# Minibinder substitutions against endoribonuclease L-PSP

Target, endoribonuclease L-PSP from the Terrabacteria group (possibly one domain): MNRQHVSTEHAPRPAGHYSQAIIADGVLYTAGQTPHHPNTWELVGTTIEEQTEQAMRNLAAVLDSCGSDFSHVVKATVHLQNPARDFTGFNETYQKFVSHPYPARTTVGSHLGDFLVEIDVVALCPEKTQSR

Starting binder, 93 residues: GPTAELVKFLLAIAPVLEKAADKKDAKKIRKYVFKIVKDAKKGKLKDLEKDAKKFLKVLKKAEKNAKGKKKLRIAFLGRAAKDALSAYLDEMQ

The two are predicted to dock like this:
């Protein structure tokens, strides 16, 4: 099995025994992306909409580093600090990044830090001869 | 390399931790971040391990003293710092 380490400075770099993402057999698996700034590690935004925006931008940067984007995402796993309160606002922001056919998605409640959302994705890495 | 990555991470989170911590704890956080960065740049791994243990104790005390969202922020970044230091020591040994 061939595994490729993925690392971009345009998303928060990993701090610990994990990778920002791994490619295996043309499939990208990301670590959970939080709403922290890539360089300063400050939490970006106070609302679920603002924090979802930053988490999705961090995911976009990781996807871009292997020539992928949200149209190639096949699975999203979403953790919400307050699912009853924040599902609608999360979804309104999330939908701006995805398009048909939409990823399979799990959305659950989780105890997070001082932030509201964490998201990871599984995506296909497209062939080099095709759209970017 | 691993040393540059650890240094970047610690220097990035230090001001965030200092802002969340009480004034006395923030001074200790700054002190130990500086010590660890110095140890790492000089390759003094035994000193780094000792300073890291003290730093993590300072972070637990800062978390205990903090309230509300600041407490959660210190807890999250403290766990991230612990993981980063552990991974660094494993890599360099």
């Amino acid at each position: 099995m061939n595994r490729q380490h993925v690392s971009t400075e345009h998303a928060p770099r990993p701090a610990g025994h994990y990778s920002q993402a791994i490619i295996a057999d043309g499939v990208l698996y990301t670590a959970g992306q939080t709403p922290h700034h890539p360089n300063t590690w400050e939490l970006v935004g106070t609302t679920i909409e603002e924090q979802t925006e930053q988490a999705m931008r961090n995911l976009a940067a990781v996807l871009d580093s292997c020539g992928s984007d949200f149209s190639h995402v096949v699975k999203a796993t979403v953790h919400l600090q307050n699912p009853a309160r924040d599902f609608t606002g999360f979804n309104e922001t999330y939908q701006k990044f995805v398009s048909h056919p939409y990823p399979a998605r799990t959305t659950v409640g989780s105890h997070l830090g001082d932030f509201l959302v964490e998201i990871d994705v599984v995506a296909l890495c497209p062939e080099k001869t095709q759209s970017r | 390399g691993p040393t540059a990555e650890l240094v970047k991470f610690l220097l990035a989170i230090a001001p965030v931790l200092e802002k969340a911590a009480d004034k006395k704890d923030a001074k200790k956080i700054r002190k130990y971040v500086f010590k660890i960065v110095k140890d790492a740049k000089k390759g003094k791994l035994k000193d780094l391990e000792k300073d890291a243990k003290k730093f993590l104790k300072v972070l637990k005390k800062a978390e205990k003293n903090a309230k509300g969202k600041k407490k959660l922020r210190i807890a999250f970044l403290g766990r991230a710092a612990k993981d980063a230091l552990s991974a660094y020591l494993d890599e360099m040994q």

The site is made of target loops, including Arg13 to Tyr18, Thr34 to Glu42 and Gly113 to Phe115. The binder meets them with helix 1 (positions 5 to 19) and helix 4 (positions 72 to 90), and every substitution is in the binder. All structures and outcomes here are computed predictions, not assay measurements.

## Mutant 1

Engineered into the starting design, Phe9 to Met and Ala84 to Glu greatly loosen predicted binding. Both original residues rest against target Ala15, and Phe9 also against Trp41. The mutant cannot be placed reliably, so its contacts are unknown. Removing a ring or crowding in a charge could each be costly.

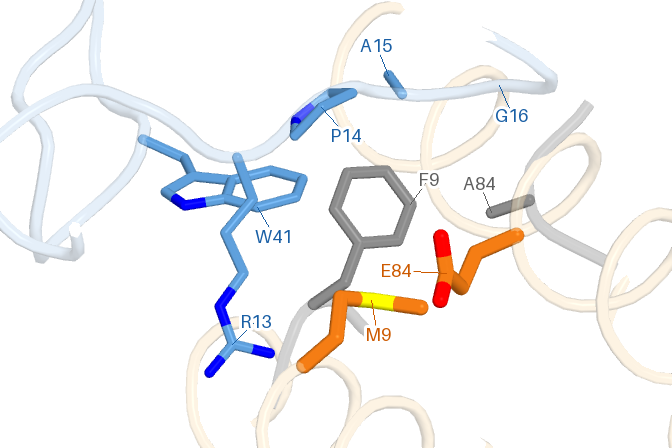
Phe9 to Met and Ala84 to Glu near target Ala15 and Trp41, with old side chains gray, new ones orange and target residues blue. Each close-up shows one of several predicted models, with close polar atoms joined by dashes; only those that persist from model to model count as bonds in the text.

## Mutant 2

Carrying Arg73 to Gln, Ala80 to Thr and Ala87 to Val, the binder is predicted to bind worse. Thr80 gains contact with target Ala15 and Trp41, and Val87 stays against Gly16 and His17. Neutral Gln73 loses the salt bridge to target Asp114, a plausible but unisolated cause.

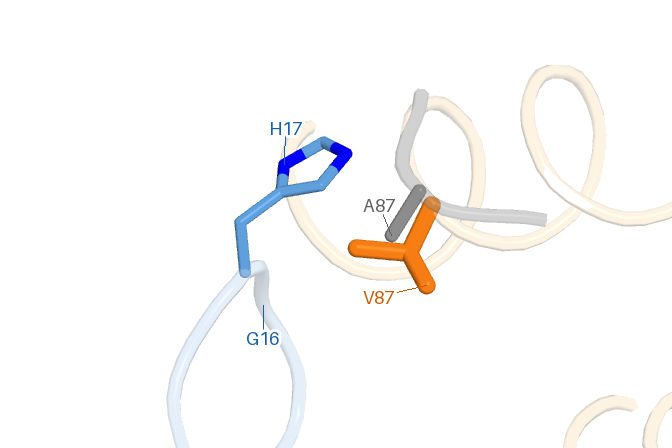
Ala87 to Val beside target Gly16 and His17.

## Mutant 3

Upon Ala4 to Gly, Phe76 to Tyr and Asp83 to Gly, the modelled complex forms about as readily. Tyr76 keeps target His36 and Phe115 but trades Trp41 for Gly113, while binder Leu77 picks up Trp41, perhaps compensating. Positions 4 and 83 make little or no contact. The starting design remains the working design.

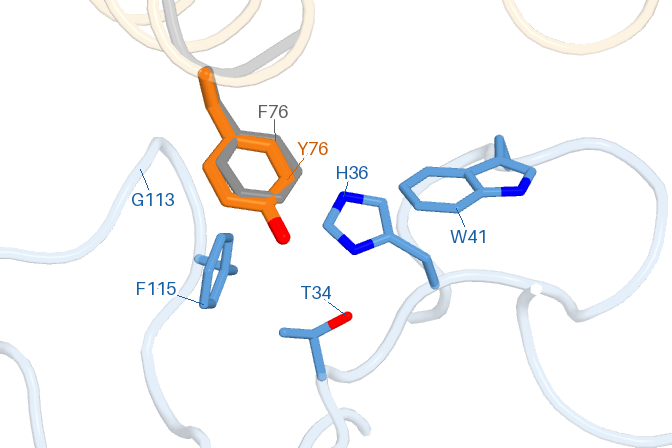
Phe76 to Tyr among target His36, Trp41, Gly113 and Phe115.

## Mutant 4

With Ala80 to Lys in place, the target is predicted to be engaged better. Alanine only grazes target Ala15, whereas lysine lies against Trp41 and hydrogen bonds to Tyr18. Its long, flexible chain seems to fill unused space. This becomes the working design.

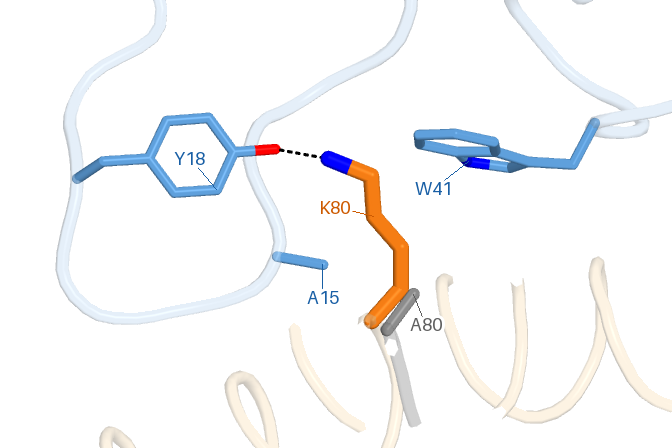
Ala80 to Lys near target Ala15, Tyr18 and Trp41.

## Mutant 5

For Phe76 to Met with Lys80 to Trp, predicted affinity is far lower than the working design's. Met76 loses target Trp41. Trp80 touches His36 and Trp41 but gives up the Tyr18 hydrogen bond. A ring at 80 apparently cannot replace one at 76, though either substitution could be responsible.

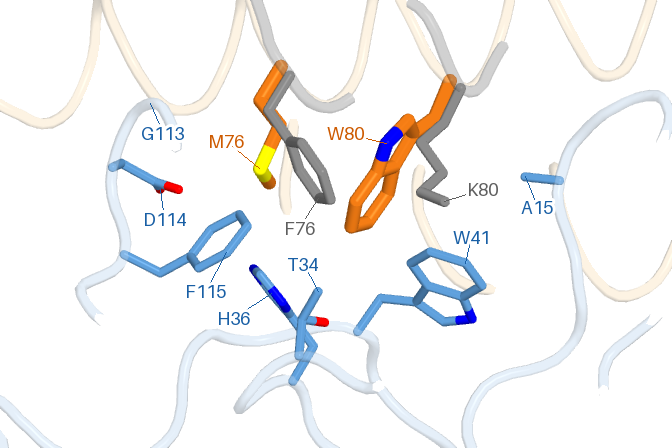
Phe76 to Met and Lys80 to Trp near target His36, Trp41 and Phe115.

## Mutant 6

Introduced together, Val16 to Ile, Arg73 to Lys and Asp90 to Gln roughly preserve predicted binding. Lys73 keeps the salt bridge to target Asp114, and Gln90 the hydrogen bond to His17. Ile16 adds target Trp41 to its Glu42 contact, while binder Lys19 loses its salt bridge to Glu42. None is carried forward.

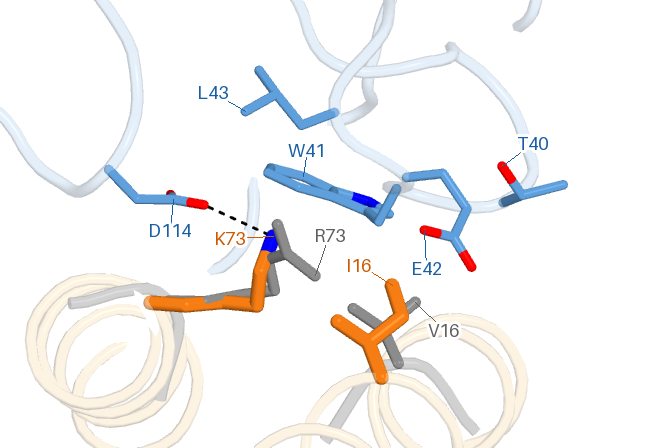
Val16 to Ile and Arg73 to Lys near target Trp41, Glu42 and Asp114.

## Mutant 7

Carrying Leu72 to Val, Phe76 to Glu and Ala84 to Gly, the binder is expected to bind far worse. The original residues cover target Gly113 and Asp114, the His36, Trp41 and Phe115 cluster, and Ala15, respectively. No dependable placement emerges, possibly because all three substitutions remove nonpolar surface and one puts a charge among rings.

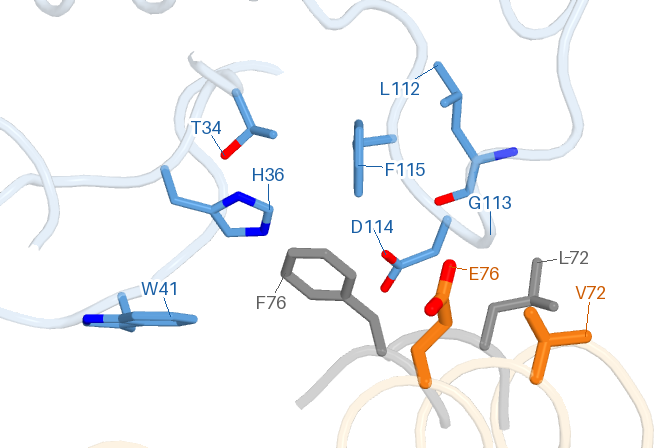
Phe76 to Glu and Leu72 to Val near target His36, Trp41, Asp114 and Phe115.

## Mutant 8

Upon Ala12 to Thr and Asp90 to Gln, the modelled complex forms less readily. Gln90 still bonds to target His17, and Thr12 presses on Thr40 and Trp41, which alanine only skims. Since Gln90 is tolerated in mutant 6, suspicion falls on crowding by the branched threonine.

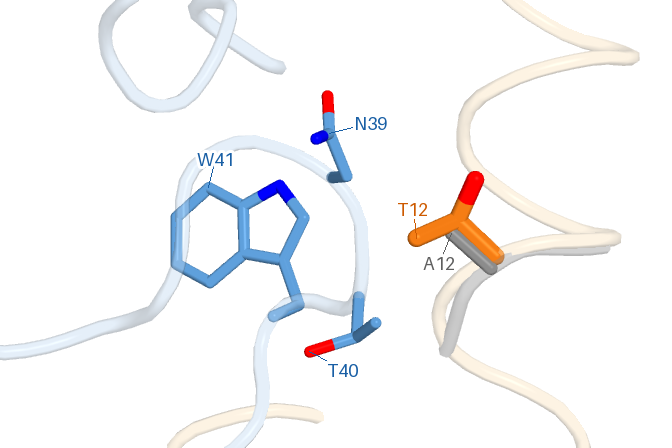
Ala12 to Thr beside target Asn39, Thr40 and Trp41.

## Mutant 9

With Glu5 to Phe, Leu72 to Pro and Ala84 to Val in place, predicted engagement is far worse. Phe5 touches target Arg13 without glutamate's salt bridge, and the bridge from binder Lys19 to target Glu42 also disappears. Pro72 and Val84 keep the old partners, but proline may distort helix 4 and valine may crowd target Ala15.

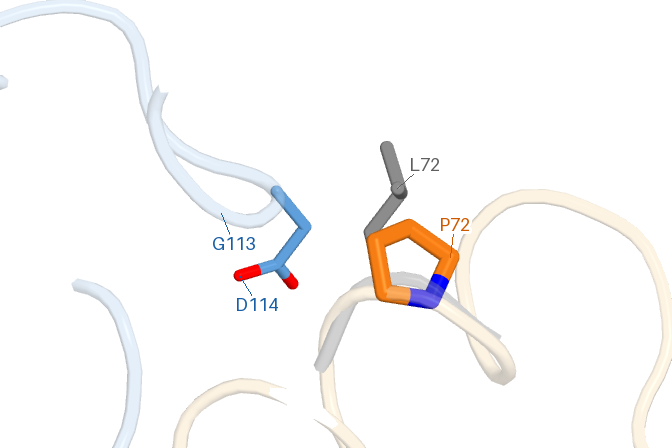
Leu72 to Pro beside target Gly113 and Asp114.

## Mutant 10

For Arg73 to Lys with Lys80 to Ile, predicted affinity is similar. Lys73 again pairs with target Asp114. Ile80 keeps Trp41 but cannot hydrogen bond to Tyr18, and binder Phe76 loses Trp41. The hydrogen bond therefore looks dispensable, and aliphatic bulk at 80 may suffice. The working design is unchanged.

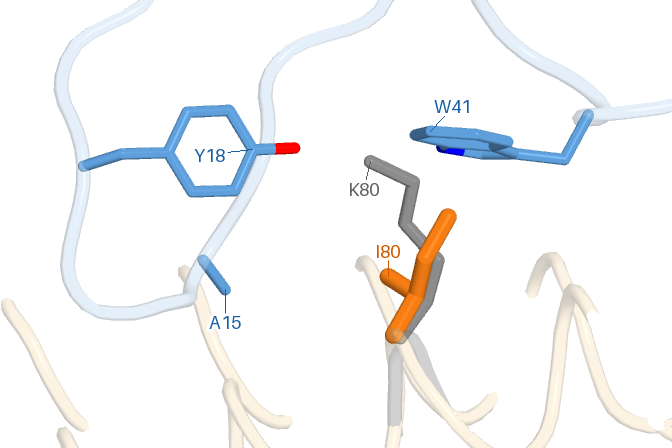
Lys80 to Ile near target Ala15, Tyr18 and Trp41.

## Mutant 11

On its own, Phe9 to Val loosens predicted binding. Valine gives up target Ala15 and Trp41 and touches Arg13 instead. Binder Lys8, Ala12 and Lys80 gain contacts with target Arg13, Trp41 and Ala15, respectively, but these apparently cannot replace the large nonpolar ring.

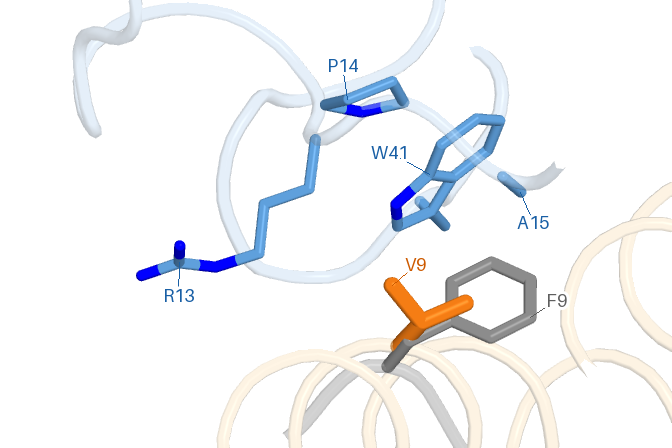
Phe9 to Val near target Arg13, Ala15 and Trp41.

## Mutant 12

Carrying Phe76 to Trp and Asp83 to Gly, the binder is predicted to bind better. Trp76 retains target His36, Trp41 and Phe115 and adds Gly113, while binder Lys80 shifts from Trp41 to Ala15. Gly83, like aspartate, scarcely meets the target and also appears in the neutral mutant 3, so the larger ring is the likelier contributor. Both enter the working design.

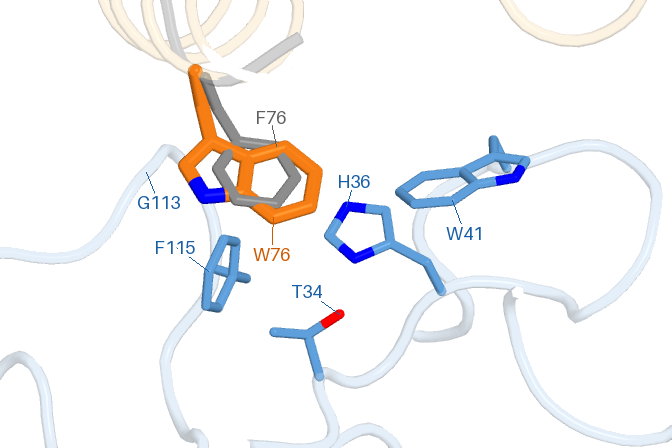
Phe76 to Trp among target Thr34, His36, Trp41, Gly113 and Phe115.

## Mutant 13

Upon Phe9 to His, the modelled complex forms less readily. Histidine keeps target Trp41 but loses Ala15, and binder Ala12 loses a contact with target Thr40. A smaller, more polar ring seems unable to span the patch that phenylalanine covers.

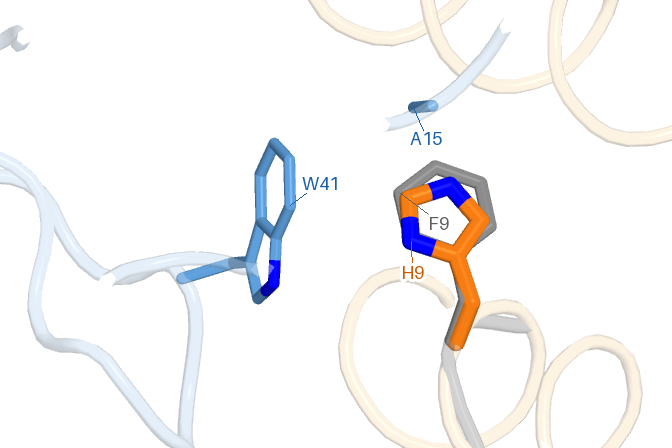
Phe9 to His near target Ala15 and Trp41.

## Mutant 14

With Pro15 to Lys, Ile36 to Thr and Asp51 to His in place, predicted engagement is better. These positions, in binder helices 1, 2 and 3, make no lasting target contact before or after, so contacts do not explain the gain. Removing proline may steady helix 1. All three join the working design.

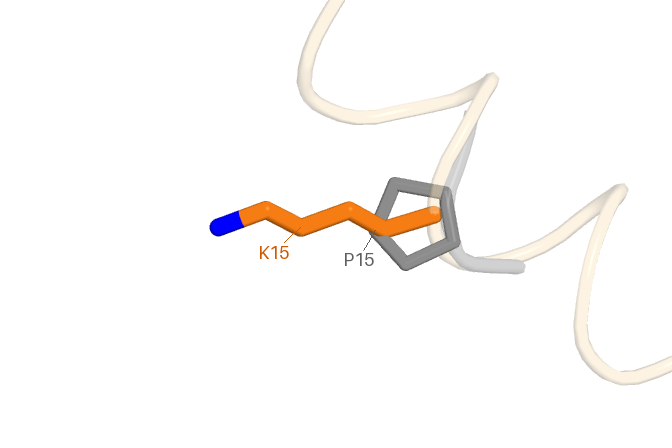
Pro15 to Lys, with no target residue close enough to draw.

## Mutant 15

For Lys69 to Arg, Leu72 to Tyr and Ala84 to Leu, predicted affinity is far lower. Position 69 still only brushes target Asp114, Tyr72 stays on Gly113 and Asp114, and Leu84 on Ala15. The unchanged partners offer no explanation, though the larger side chains may fit poorly.

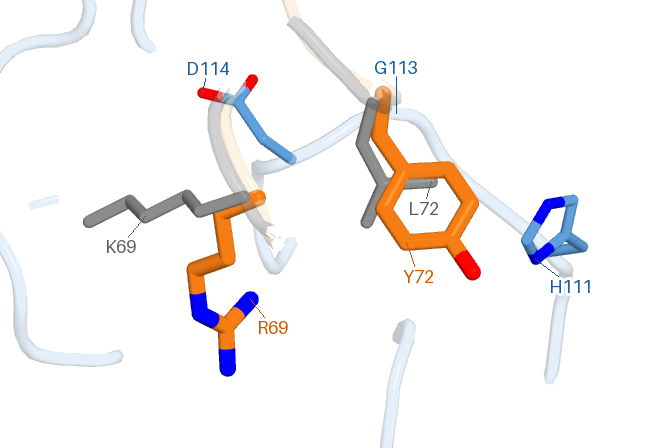
Leu72 to Tyr and Lys69 to Arg near target Gly113 and Asp114.

## Mutant 16

Engineered into the working design, Arg73 to Glu and Lys80 to Tyr greatly loosen predicted binding. Glu73 replaces the salt bridge with a like charge beside target Asp114. Tyr80 keeps Ala15 and gains Trp41 but loses the Tyr18 bond, while binder Trp76 loses target His36 and Trp41. Repulsion and competition between rings may both contribute.

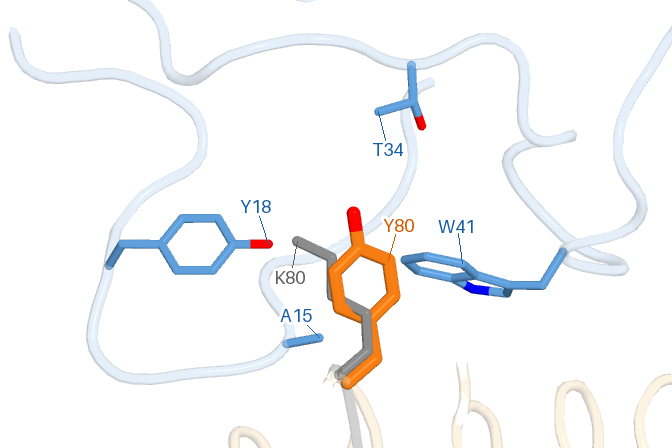
Lys80 to Tyr near target Ala15, Tyr18, Thr34 and Trp41.

## What the target favors

The best design is mutant 14, predicted to bind far better than the start through a confidently modelled interface. It carries Pro15 to Lys, Ile36 to Thr, Asp51 to His, Phe76 to Trp, Ala80 to Lys and Asp83 to Gly.

Final sequence: GPTAELVKFLLAIAKVLEKAADKKDAKKIRKYVFKTVKDAKKGKLKDLEKHAKKFLKVLKKAEKNAKGKKKLRIAWLGRKAKGALSAYLDEMQ

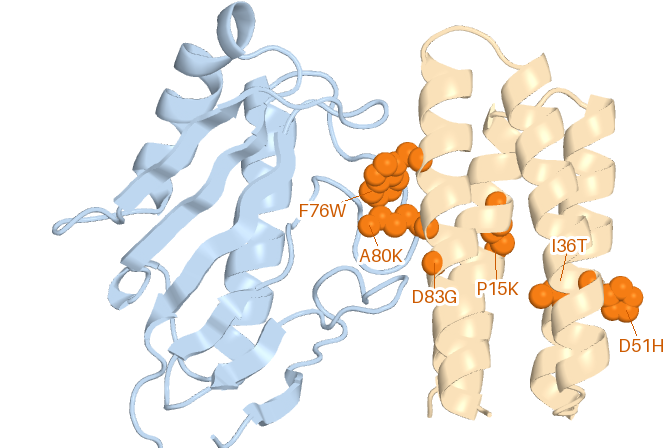
The final complex, with the target pale blue, the binder pale orange and side chains differing from the start as orange spheres.

The predictions favor large rings at two binder positions: Phe9 across target Ala15 and Trp41, and Trp76 against Thr34, His36, Trp41, Gly113 and Phe115. Position 80 suits lysine, with isoleucine comparable alongside Phe76. Position 73 favors arginine or lysine opposite target Asp114, and position 90 accepts aspartate or glutamine for bonding to target His17. Binder Glu5 and Lys19 supply flanking salt bridges to target Arg13 and Glu42.

The predictions also favor keeping binder Leu72 and Ala84, since every mutant altering either fares far worse, though always alongside other substitutions. The clearest thing to avoid is a smaller side chain at 9. On evidence from combined substitutions, the predictions also disfavor threonine at 12, a neutral or acidic residue at 73, a nonaromatic residue at 76 and an aromatic one at 80.